Target, the amino acid ABC transporter substrate-binding protein from Vibrio: MAKYAFIVLCFIFSGHSYALKPLTGVQDEWPPYFNAPSQPLGYAHQIVKDTLCLAGYALETHFLPWKRAYKSTLEAKSDVLLGVWKTPEREQDFLFSHPYYINQIKLISPKSAPIKYQDAQSLSEIRLGLVSGYAYGEALKSKTGLNILAAKDVKENILYLTKQRADAILMDEAVFSWNLKTMGLKLKDFYVSDLAVKRVPLHIAVSREHPLAEAIISHFNSAIRNSSVCEIQ

Starting nanobody, numbered sequentially along the chain: QVQLQESGGGLVQAGGSLRLSCAASGSLSSFNAMGWYRQAPGKEREFVAAIEDDGITHYRDSVKGRFTISRDNAKNTVYLQMNSLKPEDTAVYYCAAIQRIGVNRNLYWGQGTQVTVSS

Structure prediction before any mutation:
């Protein structure tokens, strides 16, 4: 009873009539979602690669610092930005897919001085660390009454917490756990909020000036719906 | 360096037809896709149609069935046949091409050609 695998495998292995079209994708390293090239693919990277394969594309990924990955895609020097949070500003320049993942942004504090998240008031009156340039951070910077410490990257944000410069930080829970391991820190020394401060949909994006933007996004969206039926191995 | 030159624009009454041409200074086989965009006064540039190097075509929904994109590789030219034209099709039409250079892409634009549809 392997009906689904037969259809997909025949389509992929048929070759010439169904040859995959090359796409160049760009992203910054963002483990465990997008891992360094020397490591196994990250979770989001694997989803995008498999979804694009079902959509008829062979993905070739290049890693660049975030601002360069963003600009390369915006100028259509690369075809696809692989993991991006949608904002009204970005939507003016990019077509976005349906989301393929949802990031859970948690409030994280030391176990010795835990801070629970219940609502926006939980963020008042604390020194709050966040990574500069992330979409959720830009929205928070415009709000009055928050004491924000901007970090240049994930590791500096964690250091704000361990060096007691911040009372709490905002971070994706999986990103936090992964970086603790590489920094020699233990998850049990921290309190990760039960509730997400924000649930952020993750998308691929293509420049609106790319002649194939609508085709790529439409094919990706169709493949998302189909992949929910079967897993491709 | 790639140059794209549009031609075929003009004034036409509603319901009429025009054929736009985009001549490339190099072989069309070097482009992943070529296409047409349009920009009306005070509006953002919008996608109209594209043709891939294997001949597959794509259209904005509002022009499907009225516009046809095609190419002639021998002349290094892409065409946009526009039928059943409406006043809302009035815009400057731009040719665009995306060229594959190894892992990189280059996006090229023409200078535009005016299409005016009178009611």

All structures and outcomes here were computed by a prediction model, and none was measured in the lab.

## Candidate 1: position 58

The first substitution was histidine 58 to leucine, in the nanobody's CDR2, where the histidine had rested against Ala215 on a target helix. Predicted binding was greatly reduced, and the model could not place the nanobody with confidence. A branched hydrophobic side chain was apparently a poor replacement for the flat, polar ring.

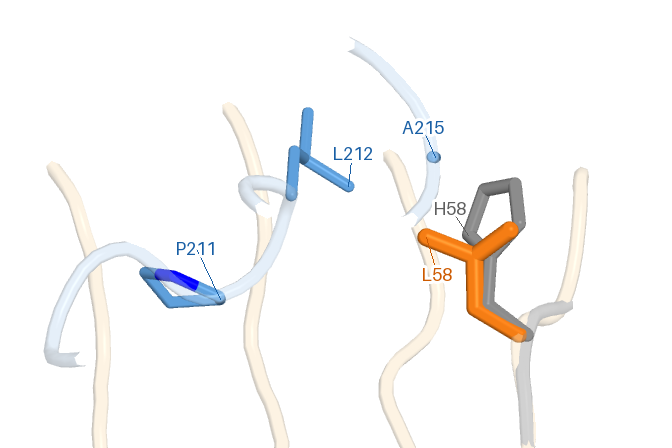
Histidine 58 (gray) to leucine (orange), overlaid on the parent's pose, with target Pro211, Leu212 and Ala215 in blue. Dashes in these pictures mark polar contacts in a single prediction; a bond that most other predictions lack is treated as absent in the text.

## Candidate 2: position 54

Changing aspartate 54 to glutamate lengthened a CDR2 side chain that formed a salt bridge with target Lys21. This was expected to reduce affinity sharply. No reliable pose emerged even though the charge was preserved, which suggested that the reach of the acid mattered.

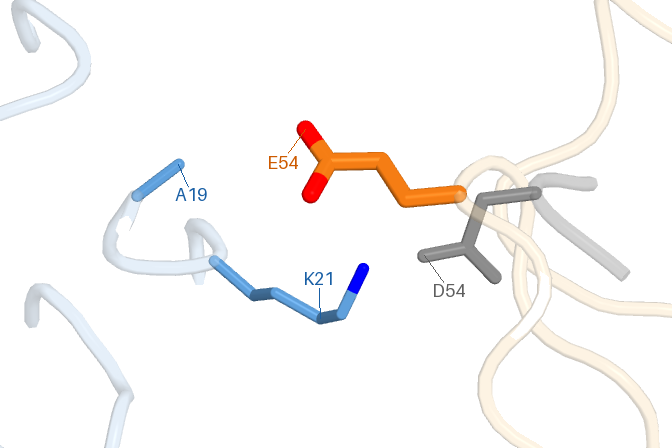
Aspartate 54 to glutamate, with target Ala19 and Lys21.

## Candidate 3: position 98

In CDR3, isoleucine 98 to leucine altered a residue lying against the target's loop at His210 and Pro211. Predicted binding was improved, and this candidate became the parent, the design on which further substitutions were made. Leucine touched the same residues, so the contacts did not explain the gain; branching farther from the backbone may have eased the fit.

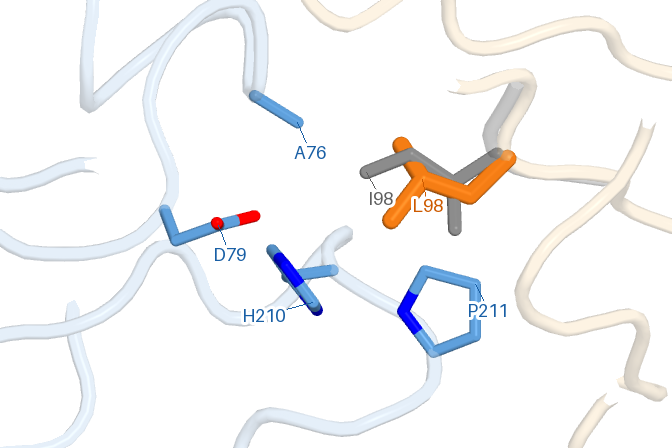
Isoleucine 98 to leucine, with target Ala76, Asp79, His210 and Pro211.

## Candidate 4: positions 52 and 54

Glutamate 52 to aspartate was combined with aspartate 54 to asparagine. The original CDR2 acids paired with target Lys21, and Glu52 also leaned on target Leu212. Predicted binding was strongly reduced, leaving the pose uncertain. Shortening one acid and neutralizing the other probably disturbed the pairing with the lysine, though their effects could not be separated.

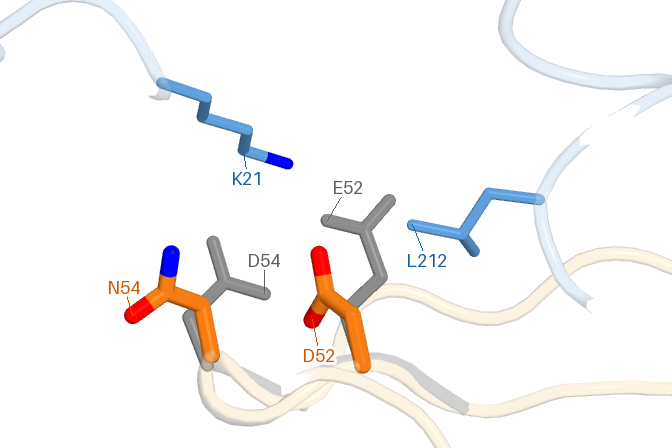
Glutamate 52 to aspartate and aspartate 54 to asparagine, overlaid on the parent's pose near target Lys21 and Leu212.

## Candidate 5: position 98

Leucine 98 to valine shortened the CDR3 side chain that met target His210 and Pro211. The result was a large reduction in predicted binding, with no dependable complex. Valine branches next to the backbone, as isoleucine does, but is smaller, so it may have combined a less suitable shape with too little reach.

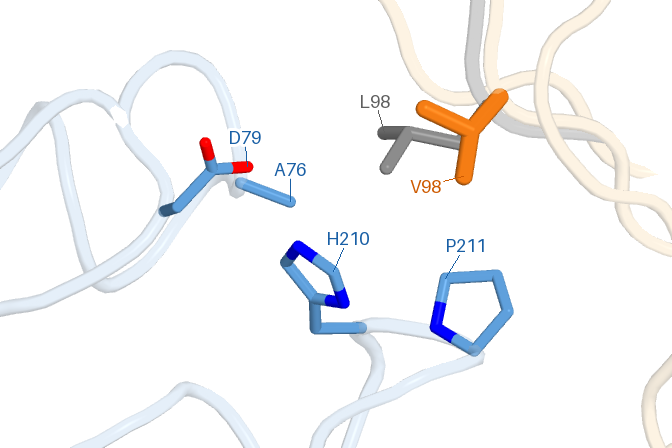
Leucine 98 to valine, overlaid on the parent's pose beside target His210 and Pro211.

## Candidate 6: positions 98 and 107

This candidate carried leucine 98 to isoleucine and leucine 107 to proline, both in CDR3. Leu98 had touched target His210 and Pro211, and Leu107 target Ala76, Glu209 and Pro211. The pair was expected to reduce affinity greatly, and the docking became uncertain. Isoleucine had allowed a defined interface in the starting design, so proline, which constrains the backbone, probably added to the loss.

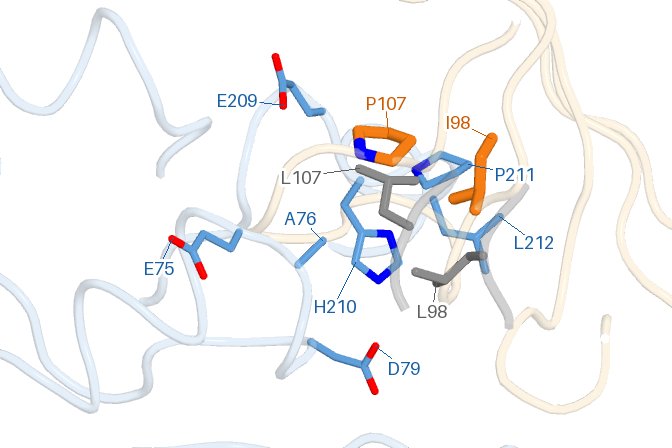
Leucine 98 to isoleucine and leucine 107 to proline, overlaid on the parent's pose with target Ala76 and Glu209 to Leu212.

## Candidate 7: position 107

Leucine 107 to serine put a small polar residue where the nanobody met target Ala76, Glu209 and Pro211. Predicted binding was much reduced. The model offered no trustworthy pose, but serine plausibly lacked the bulk to span these target loops.

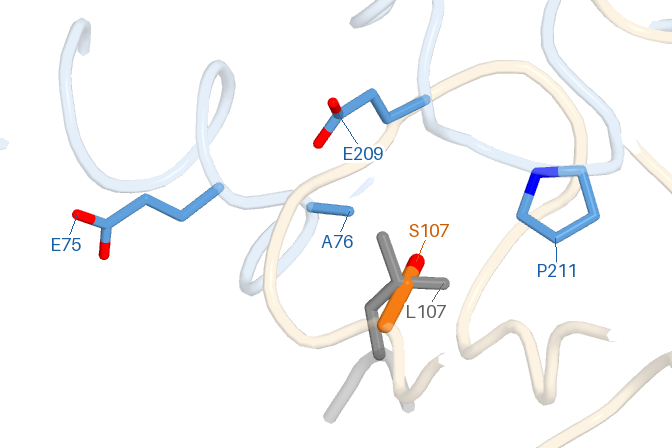
Leucine 107 to serine, overlaid on the parent's pose with target Glu75, Ala76, Glu209 and Pro211.

## Candidate 8: position 58

Histidine 58 to tyrosine enlarged the CDR2 ring next to target Ala215. Predicted binding was reduced. Tyrosine kept that contact and also reached target Leu212 and His219, so touching more of the target was not enough. A ring may have suited this site better than leucine had, with the smaller histidine fitting best.

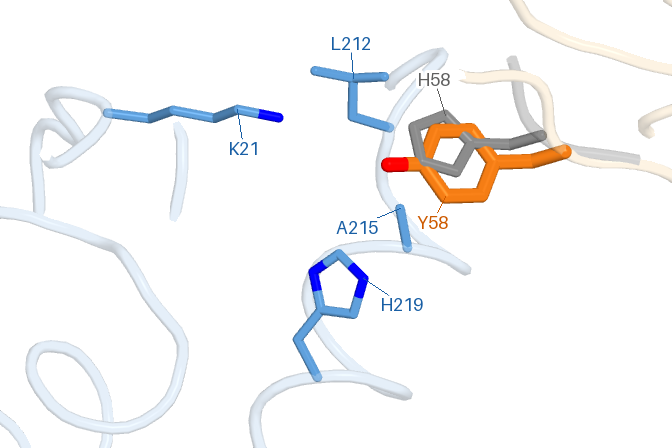
Histidine 58 to tyrosine, with target Leu212, Ala215 and His219.

## Candidate 9: positions 52 and 54

Glutamate 52 to leucine and aspartate 54 to asparagine replaced the CDR2 acids at target Lys21, of which Glu52 also contacted target Leu212. Together they were expected to reduce affinity severely, and no clear binding mode was found. Hydrophobic bulk and a neutral amide seemingly could not stand in for negative charge beside the lysine.

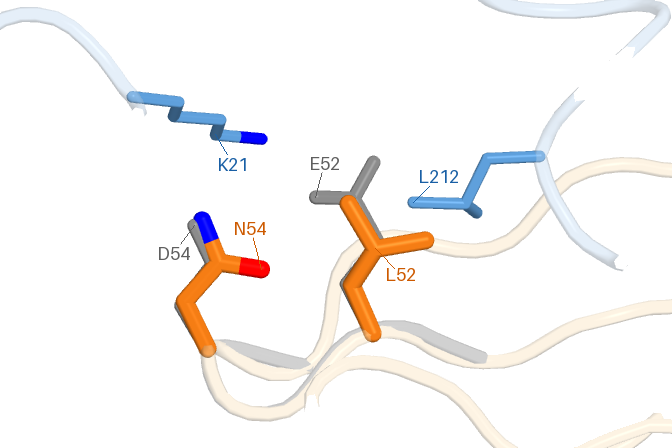
Glutamate 52 to leucine and aspartate 54 to asparagine, overlaid on the parent's pose near target Lys21 and Leu212.

## Candidate 10: positions 100 and 105

CDR3 received arginine 100 to serine and arginine 105 to tyrosine. Arg100 had only grazed target Pro22, whereas Arg105 lay along target Lys77, hydrogen-bonded to it backbone to backbone, and formed a salt bridge with target Asp79. Predicted binding was sharply reduced, and the pose was unresolved. One possible cause was that Asp79 no longer had a suitable partner at either position.

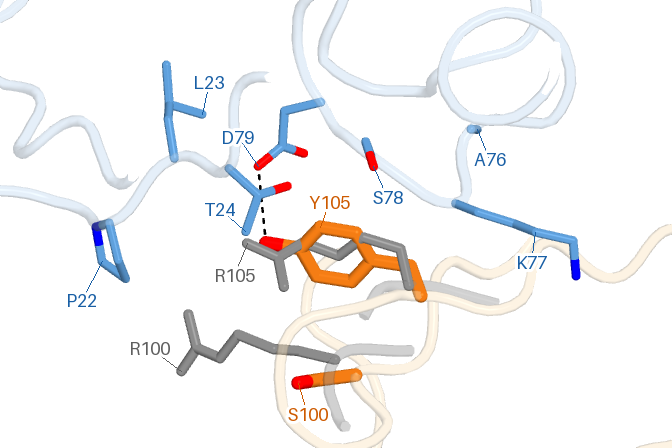
Arginine 100 to serine and arginine 105 to tyrosine, with target Pro22, Thr24, Lys77 and Asp79.

## Candidate 11: positions 100 and 107

Arginine 100 to phenylalanine came with leucine 107 to isoleucine. In the parent, the arginine brushed target Pro22 and the leucine sat among target Ala76, Glu209 and Pro211. A large reduction in predicted binding followed, without a reliable structure. The lost charge, the new aromatic ring or the shifted branch could each have been responsible.

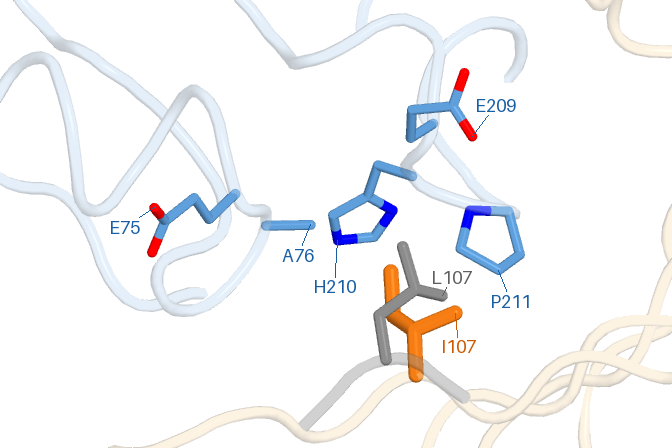
Leucine 107 to isoleucine, with target Ala76, Glu209, His210 and Pro211.

## Candidate 12: position 105

Arginine 105 to asparagine exchanged the CDR3 residue that lay against target Lys77 and paired with target Asp79 for a short, neutral one. The substitution was expected to enhance affinity and was carried forward.

Asn105 kept the packing and backbone hydrogen bond with Lys77, and hydrogen-bonded to Asp79 and the backbone of target Ala76. The nanobody's Arg100 now formed a salt bridge with Asp79 and a hydrogen bond with target Thr24, while its Leu107 lost contact with Ala76. The compact amide probably made room for Arg100 to take over the charge pairing.

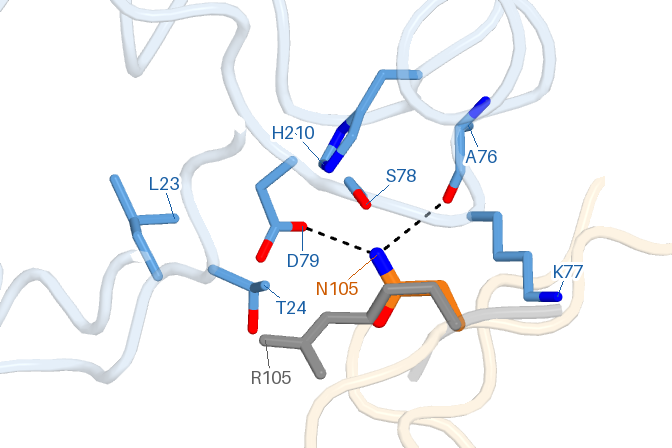
Arginine 105 to asparagine, with target Thr24, Ala76, Lys77 and Asp79.

## Candidate 13: position 98

Leucine 98 to glutamine brought an amide to the CDR3 site facing target His210 and Pro211. Against the new parent, predicted binding was reduced. Gln98 hydrogen-bonded to His210 and still touched Pro211, but nanobody Asn105 lost its bond to target Ala76, and nanobody Leu107 came away from target Glu209 and Pro211. The new hydrogen bond apparently did not repay the disturbance nearby.

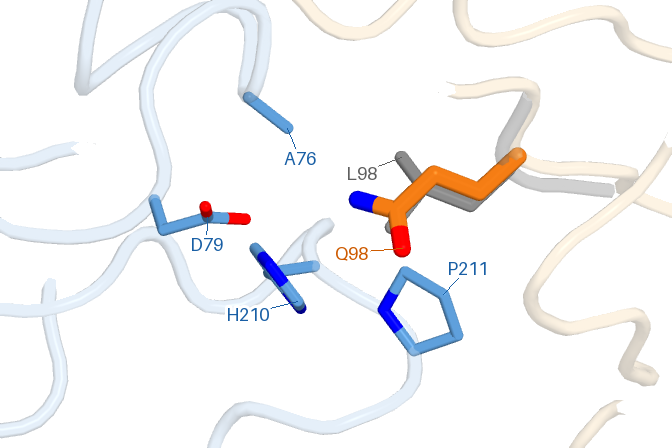
Leucine 98 to glutamine, with target Ala76, Asp79, His210 and Pro211.

## Candidate 14: positions 56 and 58

Isoleucine 56 to aspartate was paired with histidine 58 to tyrosine in CDR2. Ile56 had made only glancing contact with target Lys21, and His58 had rested on target Ala215. Predicted binding was essentially unchanged, so the parent was kept. Asp56 stayed at the fringe of Lys21, while Tyr58 met target Leu212 and Ala215. An extra acid near the lysine might have offset tyrosine's earlier cost, but the parent had also changed since then.

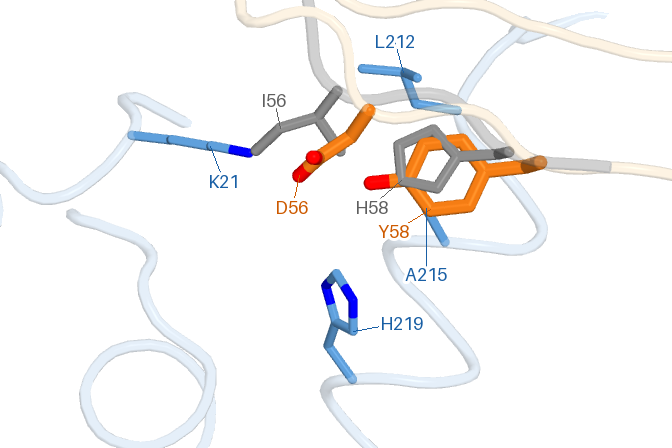
Isoleucine 56 to aspartate and histidine 58 to tyrosine, with target Lys21, Leu212, Ala215 and His219.

## Candidate 15: positions 52 and 104

Glutamate 52 to tyrosine in CDR2 accompanied asparagine 104 to glycine in CDR3. Glu52 had engaged target Lys21 and Leu212, and Asn104 had touched target Lys77. Predicted binding was heavily reduced, and the nanobody's placement was uncertain. Losing the salt bridge was a plausible cause, although glycine could also have loosened CDR3.

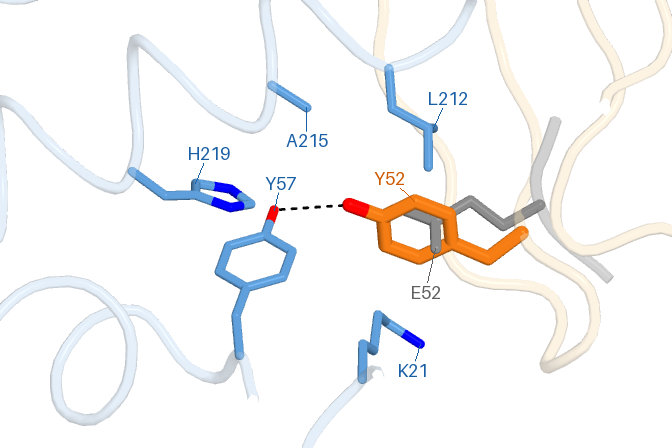
Glutamate 52 to tyrosine, with target Lys21, Leu212 and Ala215.

## Candidate 16: position 107

Leucine 107 to arginine introduced a charge where the parent's CDR3 lay against target Glu209 and Pro211. It was expected to reduce affinity. Arginine touched target Ala76 and Glu209 and hydrogen-bonded to the latter's backbone, but formed no salt bridge. It also left Pro211, which nanobody Ala33 now reached. Its long stem may have replaced leucine's hydrophobic packing only in part.

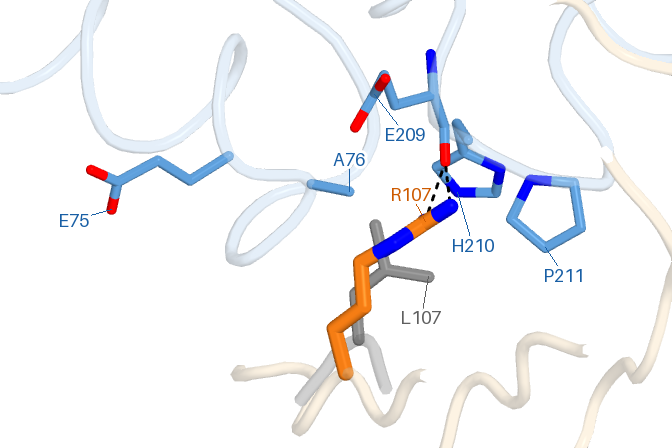
Leucine 107 to arginine, with target Ala76, Glu209 and Pro211.

## Candidate 17: positions 33 and 104

Alanine 33 to valine in CDR1 was combined with asparagine 104 to tryptophan in CDR3. The alanine had contacted target Leu212, and the asparagine target Lys77. Predicted binding was improved, and both substitutions were kept.

Val33 touched target Pro211 as well as Leu212, while Trp104 spread across target strand residues Thr24, Val26 and His62 and loop residues Lys77 and Ser78. Nanobody Phe47 shifted from target Glu214 to Pro211, and nanobody Val103 reached target Glu60. Meanwhile the nanobody's Leu98 and Leu107 lost contact with target His210 and Pro211, respectively. Burying more surface probably helped, but neither substitution was tested alone.

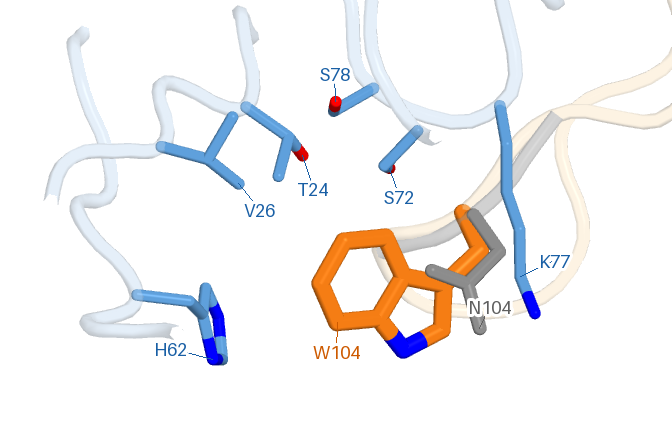
Asparagine 104 to tryptophan, with target Thr24, Val26, His62, Lys77 and Ser78.

## What the predictions favored

Candidate 17 was the best design, with predicted binding greatly improved over the start. It carried alanine 33 to valine, isoleucine 98 to leucine, asparagine 104 to tryptophan and arginine 105 to asparagine.

Final nanobody: QVQLQESGGGLVQAGGSLRLSCAASGSLSSFNVMGWYRQAPGKEREFVAAIEDDGITHYRDSVKGRFTISRDNAKNTVYLQMNSLKPEDTAVYYCAALQRIGVWNNLYWGQGTQVTVSS

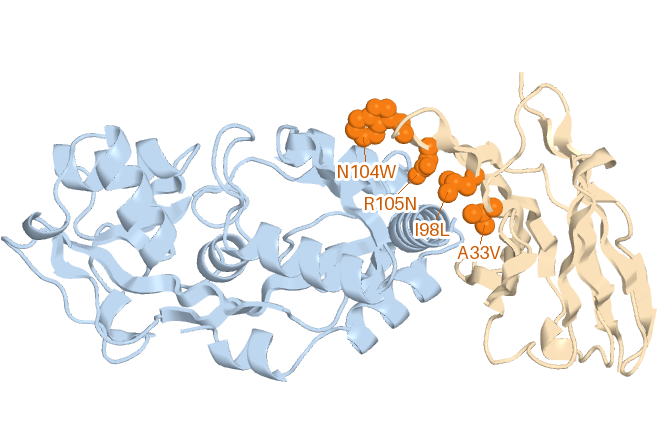
The final complex, with the target pale blue, the nanobody pale orange and the side chains that differ from the start as orange spheres.

Around the target's loop from Glu209 to Leu212, the predictions favored hydrophobic side chains of a particular shape: leucine at nanobody positions 98 and 107, with valine at 33 in the best design. Framework residues Tyr37, Arg45, Phe47, Ala50 and Trp109 also met this loop, Tyr37 through hydrogen bonds to its backbone and Arg45 through a salt bridge with Glu209, but none was varied.

In CDR2, the preferred arrangement was Glu52 and Asp54 against target Lys21, with His58 on target Ala215. In CDR3, it was a short, polar Asn105 and a positive Arg100 sharing target Asp79. Nearby, nanobody Val103 and the broad aromatic Trp104, introduced together with Val33, covered the target strands around Thr24 and His62.

The predictions argued against resizing or neutralizing the CDR2 acids and against replacing Arg100, although most of that evidence came from paired substitutions. They also disfavored leucine or a lone change to tyrosine at 58, beta-branched or polar residues at 98, and small polar or positively charged residues at 107.